# Edits to an antibody Fv against a DUF5615 domain-containing protein

The starting design was an antibody Fv that sat across an acidic stretch of helix and loop on its target, a DUF5615 domain-containing protein from Alphaproteobacteria. All structures and binding effects described here were computed, and none were measured.

Target sequence: MLRLLLDECLSPTLVARAQARGVDATHVRFLGKAGYQDYNLIDIILAGEYCFVTNNARDFLKLFAEVEWHDGLVIILPQTRLAEQIVLFEAALDFVGGLDHTINRVVEVHSATDIRLSNLPPDELR

Starting design: VH: QVQLVQSGAEVKKPGASVKVSCKAFGYTSLRYRIHWVRQAPGQGLEWVGWIAMYVPLTNYAQKFQGRVTMTRDTSISTAYMELSRLRSDDTAVYYCARQEQKQRRFDIWGQGTMVTVSS VL: DIQMTQSPSSVSASVGDRVTIACRASESVLNILNWYQQRPGKAPQLLIYAASKLQSGVPSRFSGSGSGTDFTLTINSLQPEDFATYYCQQNTRLPTTFGGGTKLEIK

Folding the sequences together gives this model.
Amino acid sequence: MLRLLLDECLSPTLVARAQARGVDATHVRFLGKAGYQDYNLIDIILAGEYCFVTNNARDFLKLFAEVEWHDGLVIILPQTRLAEQIVLFEAALDFVGGLDHTINRVVEVHSATDIRLSNLPPDELR
Amino acid sequence: QVQLVQSGAEVKKPGASVKVSCKAFGYTSLRYRIHWVRQAPGQGLEWVGWIAMYVPLTNYAQKFQGRVTMTRDTSISTAYMELSRLRSDDTAVYYCARQEQKQRRFDIWGQGTMVTVSS
Amino acid sequence: DIQMTQSPSSVSASVGDRVTIACRASESVLNILNWYQQRPGKAPQLLIYAASKLQSGVPSRFSGSGSGTDFTLTINSLQPEDFATYYCQQNTRLPTTFGGGTKLEIK
């Protein structure tokens, strides 16, 4: 089952959009209220088996490249106002919903109509 | 090197509870999960659930939901599994096993704890 | 849940033989497939991870192959200490599941 965790850089209102589509989703701000604020975010992402959604490509591509396995990384590249952020996020949900799995996948959202899929680590690295 | 040492064998009556401990020695990182796997006599391996040692997260197999509770005490590097309302078909060896946070394999196993449920 | 089917359930072989054990998943588990050896009265021990990678300290006569749904463990030049039960495990999706085991008996 797909479980999303949305980074601080994204609006918490996106959680409701995912939930309306039957996707189990939460936001780092909500985890803070649940007592997770004293823990490193990468540790929560990995231990919780979350597919992680962020604007921060550089930091998270580096962190995710260091693991043998993860439950997916979705990068919403444009930094936009809420109305467009909603459009990009819903396009990402449609794209990810069409995948058979998210394990070791990176989904880069360049626009609502330009979404790119890759593997991290690359498949040939063993 | 990392070693997992479990508490000793237990004999219980139906309806009771059992709490098994799994203490880590020689570890260099807290970033791992402890999985619990049981094996009934002459049978295969059955996953019970996991507890993360670094963050307060657990996950239980559906079969055990409502009967199993996993806890940890990080100050003594110990994980616990408590199984309640025991039945004779809970008789098994209960293993703890480590999965490092960034990996999908059980690289270190405890020696096992025999739990016998009989009237 | 992903069902893991091992075959054969048991095999008898001589020292020096080559033994192959199969594991089939009910749906793709990618390459997140592990093999464990369990000697009588002992805990399982990791042999192979990620379908084909040898765990540190495991003899090179053990090898694994496959991806998706069909996997094999091969033991080349069987030794007396290889008498054990072998389990495959998918750890792609929860619940993680094990094959039913293959008991290797040395003649």

Numbering is sequential along each chain. Antibody residues are marked heavy or light, and unmarked residues belong to the target.

Heavy CDR-H1 formed salt bridges with Asp43 and Glu49, while CDR-H2 lay over Tyr36, Tyr39 and the helix carrying Asp43 and Ala47. CDR-H3 reached from that helix to the segment between Glu66 and Asp71, pairing its backbone with that of Glu68. Light CDR-L1 covered Trp69, His101 and Ile103. Each mutant was built on and compared with the reference, meaning the best design so far.

## Light Ile32Glu/Lys53Glu

Light Ile32 in CDR-L1 rested against Trp69 and Ile103, while light Lys53 in CDR-L2 had no lasting contact. What the two glutamates did to predicted binding was weaken it greatly, and the reference was kept.

The mutant could not be placed reliably on the target. Forcing a carboxylate against two hydrophobic side chains was the likely problem, although both edits also made the antibody more negative toward an acidic surface, and neither was tried alone.

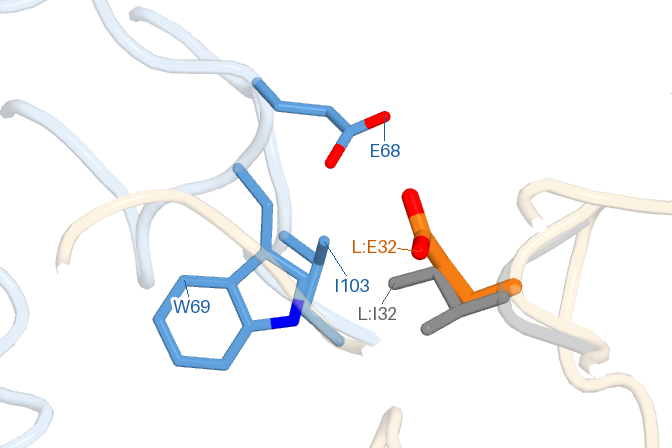
Light Ile32Glu overlaid on the reference pose near Glu68, Trp69 and Ile103, with the old side chain gray, the new one orange and target residues blue. Dashes in these pictures mark polar contacts in a single prediction; some don't hold up in repeat predictions, and the text doesn't count them.

## Light Leu94Thr

Light Leu94 in CDR-L3 only grazed Glu49. When threonine was introduced into the reference, predicted binding improved, and the edit was carried forward.

The threonine hydrogen-bonded to Glu49. A small hydroxyl donor probably suited that carboxylate better than a hydrocarbon side chain had.

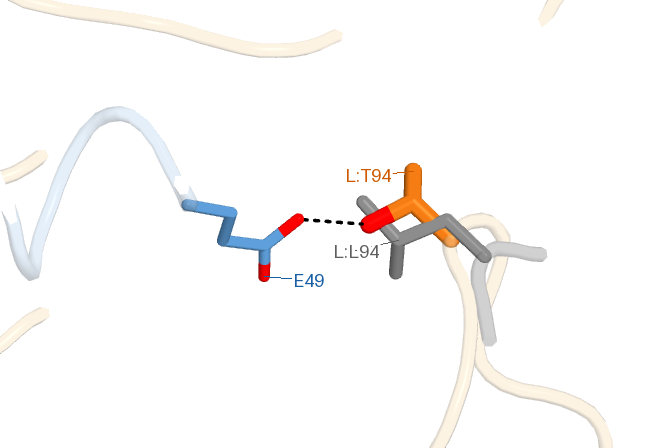
Light Leu94Thr beside target Glu49.

## Heavy Arg105Lys/light Arg93Glu

Heavy Arg105 in CDR-H3 formed a salt bridge with Glu68, and light Arg93 in CDR-L3 brushed Asp100 and His101. With both edits made, predicted binding stayed put, and so did the reference.

Neither new residue held a steady contact, but heavy Gln103 gained a hydrogen bond to Glu68. Either that bond compensated or the two arginines had contributed little.

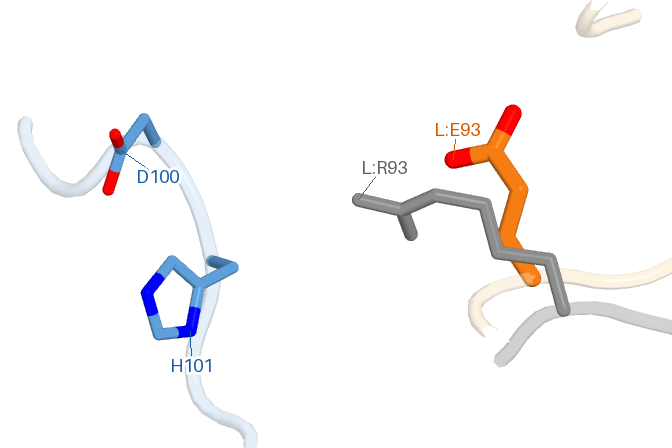
Light Arg93Glu near target Asp100 and His101.

## Heavy Arg33Lys

Heavy Arg33 in CDR-H1 hydrogen-bonded to the backbone of Leu46 and Ala47, lay against Ala47 and Glu49, and formed a salt bridge with the latter. The lysine mutant was predicted to bind better and became the reference.

Lysine kept the salt bridge and both interactions with Ala47 but added nothing, so the contacts did not explain the gain. Perhaps its smaller charged group fitted more easily at the end of the helix.

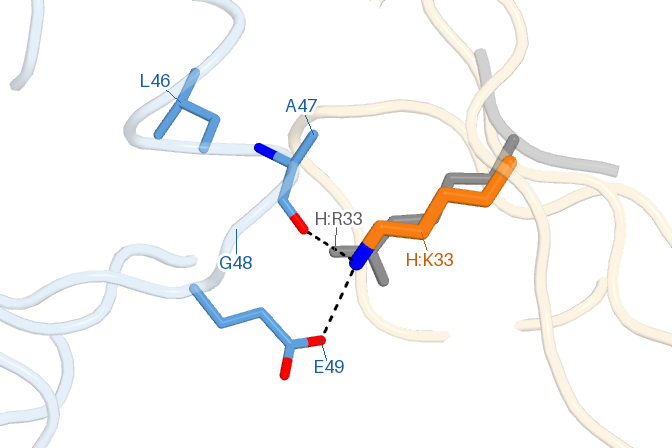
Heavy Arg33Lys with target Leu46, Ala47, Gly48 and Glu49.

## Heavy Pro56Leu

Heavy Pro56 in CDR-H2 leaned on Tyr36 and Tyr39. The bottom line on leucine here was that predicted binding was unaffected, and proline stayed.

The ring's packing gave way to a backbone hydrogen bond with Tyr36, and heavy Val55 also came against that tyrosine. The gains and losses may have cancelled.

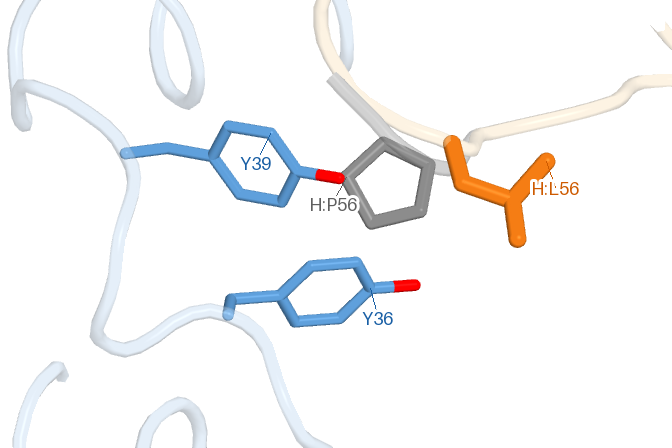
Heavy Pro56Leu beside target Tyr36 and Tyr39.

## Heavy Gln101Asn

This edit shortened heavy Gln101 in CDR-H3, which hydrogen-bonded to Asp43 and touched Leu46. The predicted outcome for binding was essentially no change, and the edit was set aside.

Asparagine only skimmed Asp43 and Ala47, and packing was lost between heavy Arg31 and Asp43 and between light Asn31 and Trp69. The result suggested that the glutamine's hydrogen bond was dispensable.

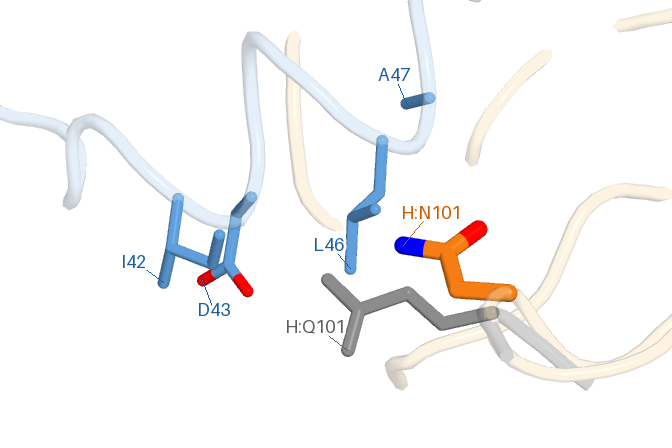
Heavy Gln101Asn with target Ile42, Asp43, Leu46 and Ala47.

## Heavy Pro56Lys

Heavy Pro56, still against Tyr36 and Tyr39, was changed to lysine. What this did to predicted binding was leave it much as it was, so the reference stood.

The backbone hydrogen bond to Tyr36 appeared again, and heavy Val55 gained contact with Tyr36 and Ala47. The added charge found no salt bridge, which may be why it brought no benefit.

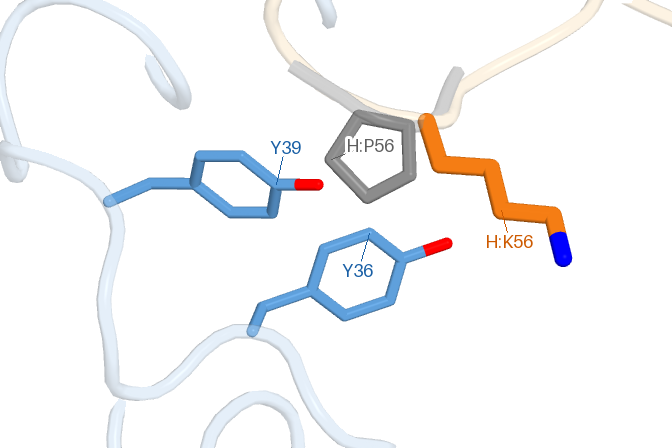
Heavy Pro56Lys beside target Tyr36 and Tyr39.

## Heavy Pro56Trp

Tryptophan then replaced the same proline beside the two tyrosines. When it was introduced into the reference, modelled binding held steady, and proline was again retained.

The large residue made only glancing contact with Tyr36. Since aliphatic, charged and aromatic replacements all behaved alike, this side chain seemed to matter little.

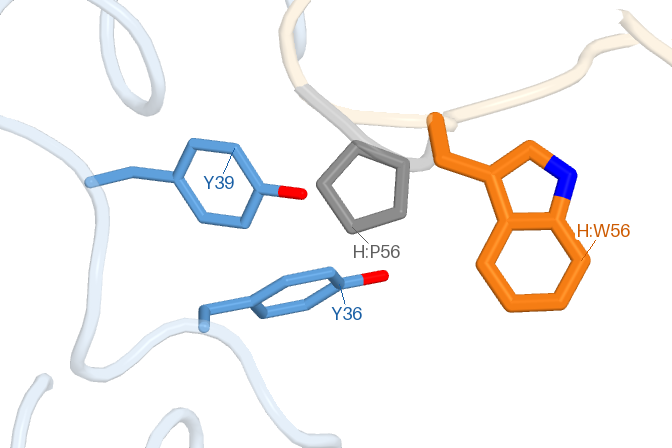
Heavy Pro56Trp beside target Tyr36 and Tyr39.

## Heavy Tyr54Leu

Heavy Tyr54 in CDR-H2 lay against Asp43. With leucine in its place, predicted binding went up, and this mutant became the reference.

Leucine kept the Asp43 contact, while heavy Trp50 now met Glu49 and heavy Val55 met Tyr36. The smaller side chain may have let the whole loop settle more closely.

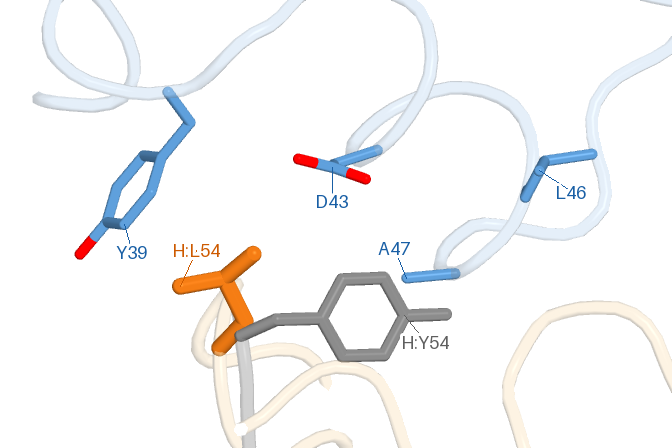
Heavy Tyr54Leu with target Tyr39, Asp43, Leu46 and Ala47.

## Light Arg93Lys/Thr94Glu

Light Arg93 sat at the fringe of Asp100 and His101, and light Thr94 hydrogen-bonded to Glu49. The double mutant was predicted to bind worse and was dropped.

The lysine just reached Asp100, while the glutamate put a negative charge close to Glu49. Heavy Trp50 lost its packing with Glu49, as did heavy Val55 with Tyr36. Repulsion in place of a hydrogen bond was a plausible cause, though the edits were not separated.

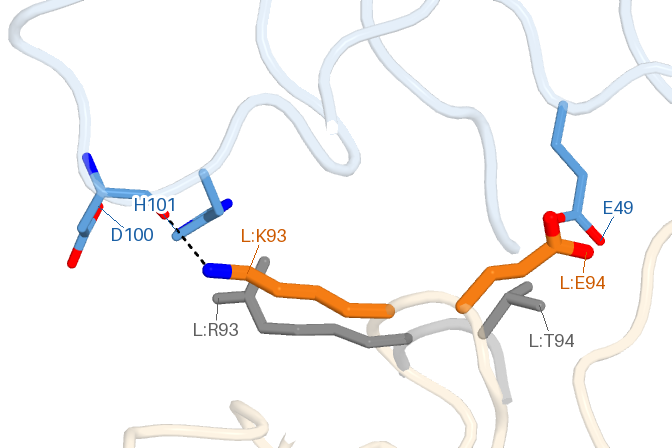
Light Arg93Lys/Thr94Glu with target Glu49, Asp100 and His101.

## Heavy Arg31Glu/Val55Ile

Heavy Arg31 in CDR-H1 lay along Asp43 in a salt bridge, and heavy Val55 nestled among Tyr36, Tyr39, Asp43 and Ile44. The bottom line on this pair was poorer predicted binding, and neither edit was kept.

Isoleucine preserved the valine's contacts, whereas glutamate faced Asp43 with a like charge. CDR-H3 gained contacts with Leu46, Ala47 and Glu68 but lost its salt bridge to Glu68, and heavy Pro56 left Tyr39. The charge reversal looked the likelier cause, but a cost from isoleucine could not be excluded.

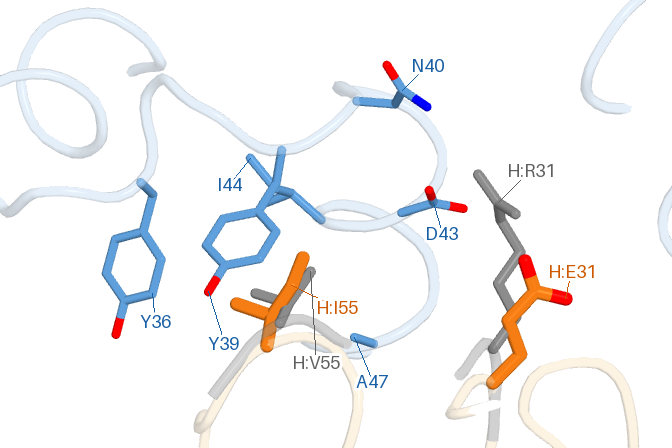
Heavy Arg31Glu/Val55Ile with target Tyr36, Tyr39, Asp43 and Ile44.

## Heavy Lys33Ser

Heavy Lys33 touched Ala47, hydrogen-bonded to its backbone and paired with Glu49. It was changed to serine, and the predicted outcome was a decline in binding, so lysine stayed.

Serine made no stable contact, presumably being too short as well as uncharged. Heavy Trp50 gained contact with Ala47 and Gly48, but heavy Leu57 left Ala47, and CDR-H3 lost its hydrogen bond to Asp43 and salt bridge to Glu68.

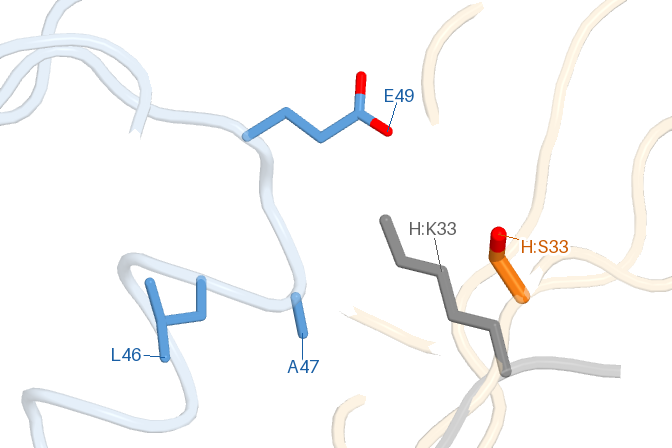
Heavy Lys33Ser with target Leu46, Ala47 and Glu49.

## Heavy Val55Met

Heavy Val55 occupied the niche formed by Tyr36, Tyr39, Asp43 and Ile44. What methionine did to predicted binding was weaken it, and valine was retained.

Methionine held only Ile44. Although heavy Lys33 gained contacts, heavy Pro56, heavy Leu57 and heavy Lys102 came away from Tyr39, Tyr36 and Val67, respectively. A long, flexible side chain probably fitted this niche less well than a compact, branched one.

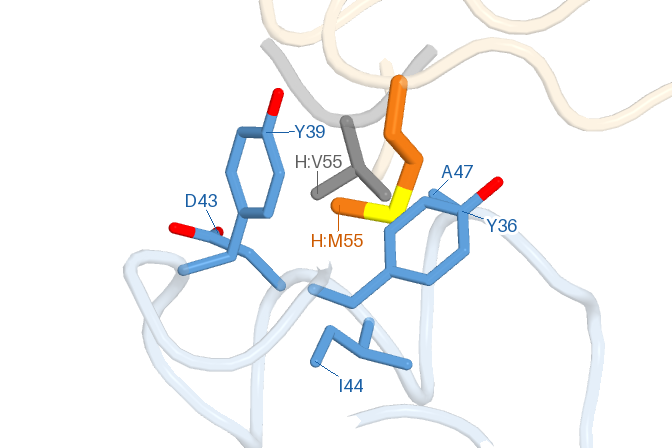
Heavy Val55Met among target Tyr36, Tyr39, Asp43, Ile44 and Ala47.

## Heavy Arg105Tyr

Heavy Arg105 was paired with Glu68. When tyrosine was introduced there, computed binding held steady, and the reference was unchanged.

Tyrosine found no consistent partner. As with the earlier lysine, the salt bridge went without evident cost, perhaps because water competes well for such ion pairs.

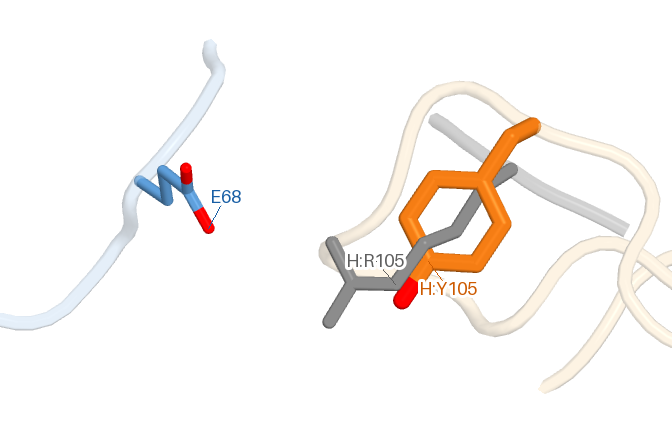
Heavy Arg105Tyr near target Glu68.

## Heavy Leu57Phe

Heavy Leu57 in CDR-H2 touched Tyr36 and Ala47. Once it was made phenylalanine, predicted binding went up, and the edit joined the reference.

The ring kept both contacts and extended to Ile44, Gly48 and Tyr50, while heavy Val55 gained Ala47. A broad aromatic face probably covered this largely nonpolar patch more completely.

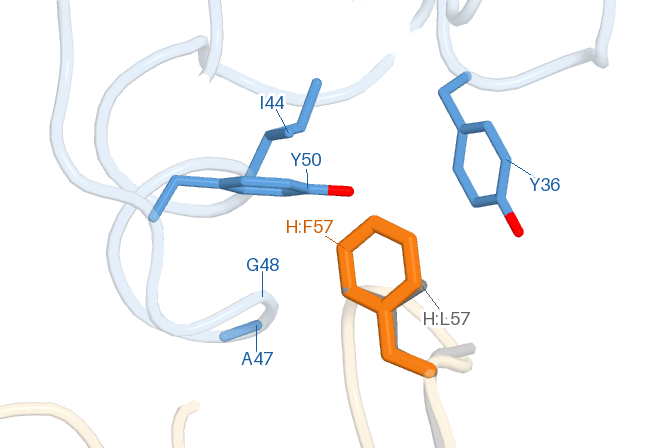
Heavy Leu57Phe with target Tyr36, Ile44, Ala47, Gly48 and Tyr50.

## Heavy Trp50Leu

Heavy Trp50 in CDR-H2 rested against Glu49. The leucine mutant was predicted to bind worse and was not carried forward.

Leucine scarcely reached Glu49. Heavy Lys33 lost its hydrogen bond to Ala47, and heavy Val55 lost Tyr39 and Asp43, while heavy Leu30 and heavy Arg31 picked up Tyr39. These scattered changes suggested that the bulky indole helped hold the loops in register with the target.

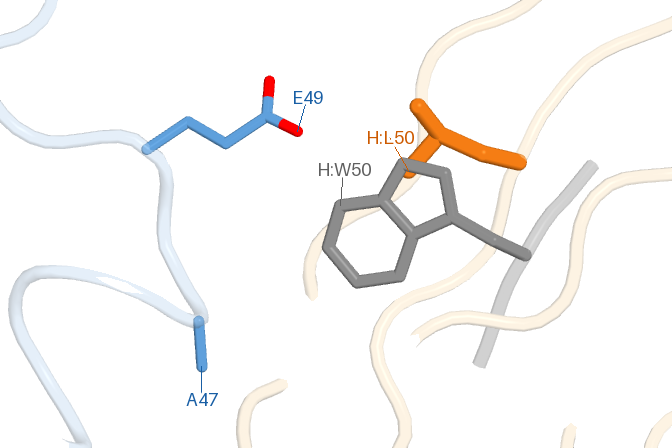
Heavy Trp50Leu near target Ala47 and Glu49.

## Heavy Gln101Leu/light Asn31Lys

Heavy Gln101 hydrogen-bonded to Asp43 and touched Leu46, while light Asn31 in CDR-L1 lay against Trp69. The bottom line on these edits was improved predicted binding, and both were kept.

Leucine gave up the hydrogen bond and sat against Leu46 and Ala47, whereas lysine only brushed Trp69. Heavy Lys102 gained a backbone hydrogen bond with Glu68, and heavy Val55 lost Ala47. Nonpolar contact with the helix may have helped, as may extra positive charge near an acidic target, but neither edit could be credited alone.

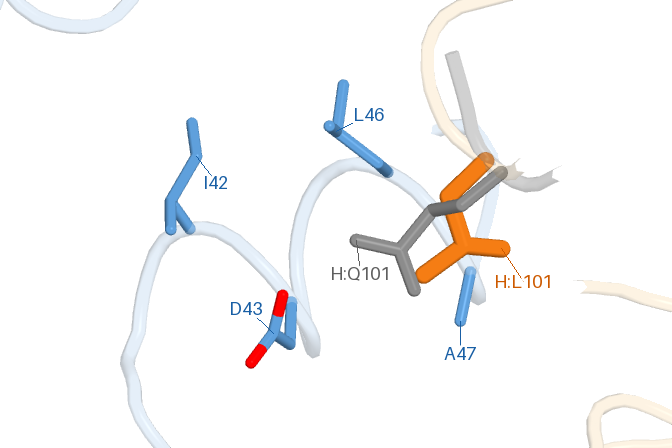
Heavy Gln101Leu with target Ile42, Asp43, Leu46 and Ala47.

## The resulting design and the target's preferences

The best design combined heavy Arg33Lys/Tyr54Leu/Leu57Phe/Gln101Leu with light Asn31Lys/Leu94Thr. It was predicted to bind far better than the start, and its interface was modelled with confidence.

Final design: VH: QVQLVQSGAEVKKPGASVKVSCKAFGYTSLRYKIHWVRQAPGQGLEWVGWIAMLVPFTNYAQKFQGRVTMTRDTSISTAYMELSRLRSDDTAVYYCARQELKQRRFDIWGQGTMVTVSS VL: DIQMTQSPSSVSASVGDRVTIACRASESVLKILNWYQQRPGKAPQLLIYAASKLQSGVPSRFSGSGSGTDFTLTINSLQPEDFATYYCQQNTRTPTTFGGGTKLEIK

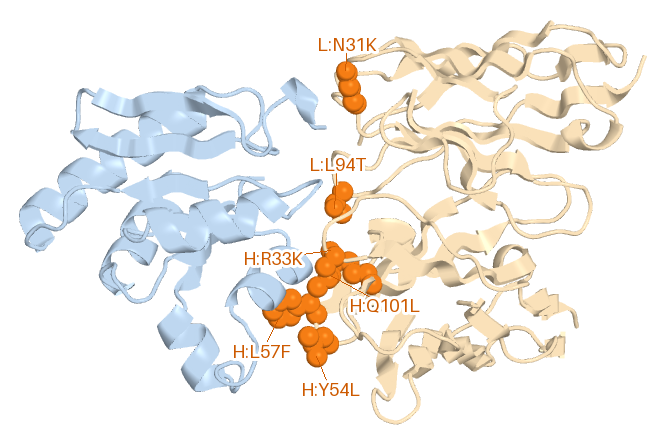
The whole final complex, with the target pale blue, the antibody pale orange and side chains that differ from the start as orange spheres.

The predictions favored positive charges and hydrogen-bond donors facing Asp43 and Glu49: arginine at heavy 31, lysine at heavy 33 and threonine at light 94. Along the helix and neighboring tyrosines they favored well-fitted hydrophobic side chains, namely tryptophan at heavy 50, leucine at heavy 54, compact valine at heavy 55, phenylalanine at heavy 57 and possibly leucine at heavy 101.

Around Trp69, the best model retained hydrophobic light Leu30 and light Ile32, the backbone pairing of heavy Lys102 and the salt bridge from heavy Arg104 to Asp71, though none was probed alone. Heavy 56 and heavy 105 tolerated every replacement tried.

The predictions argued against a short, neutral residue at heavy 33, a smaller one at heavy 50 and a long, unbranched one at heavy 55. On the evidence of paired edits, they also disfavored acidic side chains beside Asp43, beside Glu49 or against the patch formed by Trp69 and Ile103.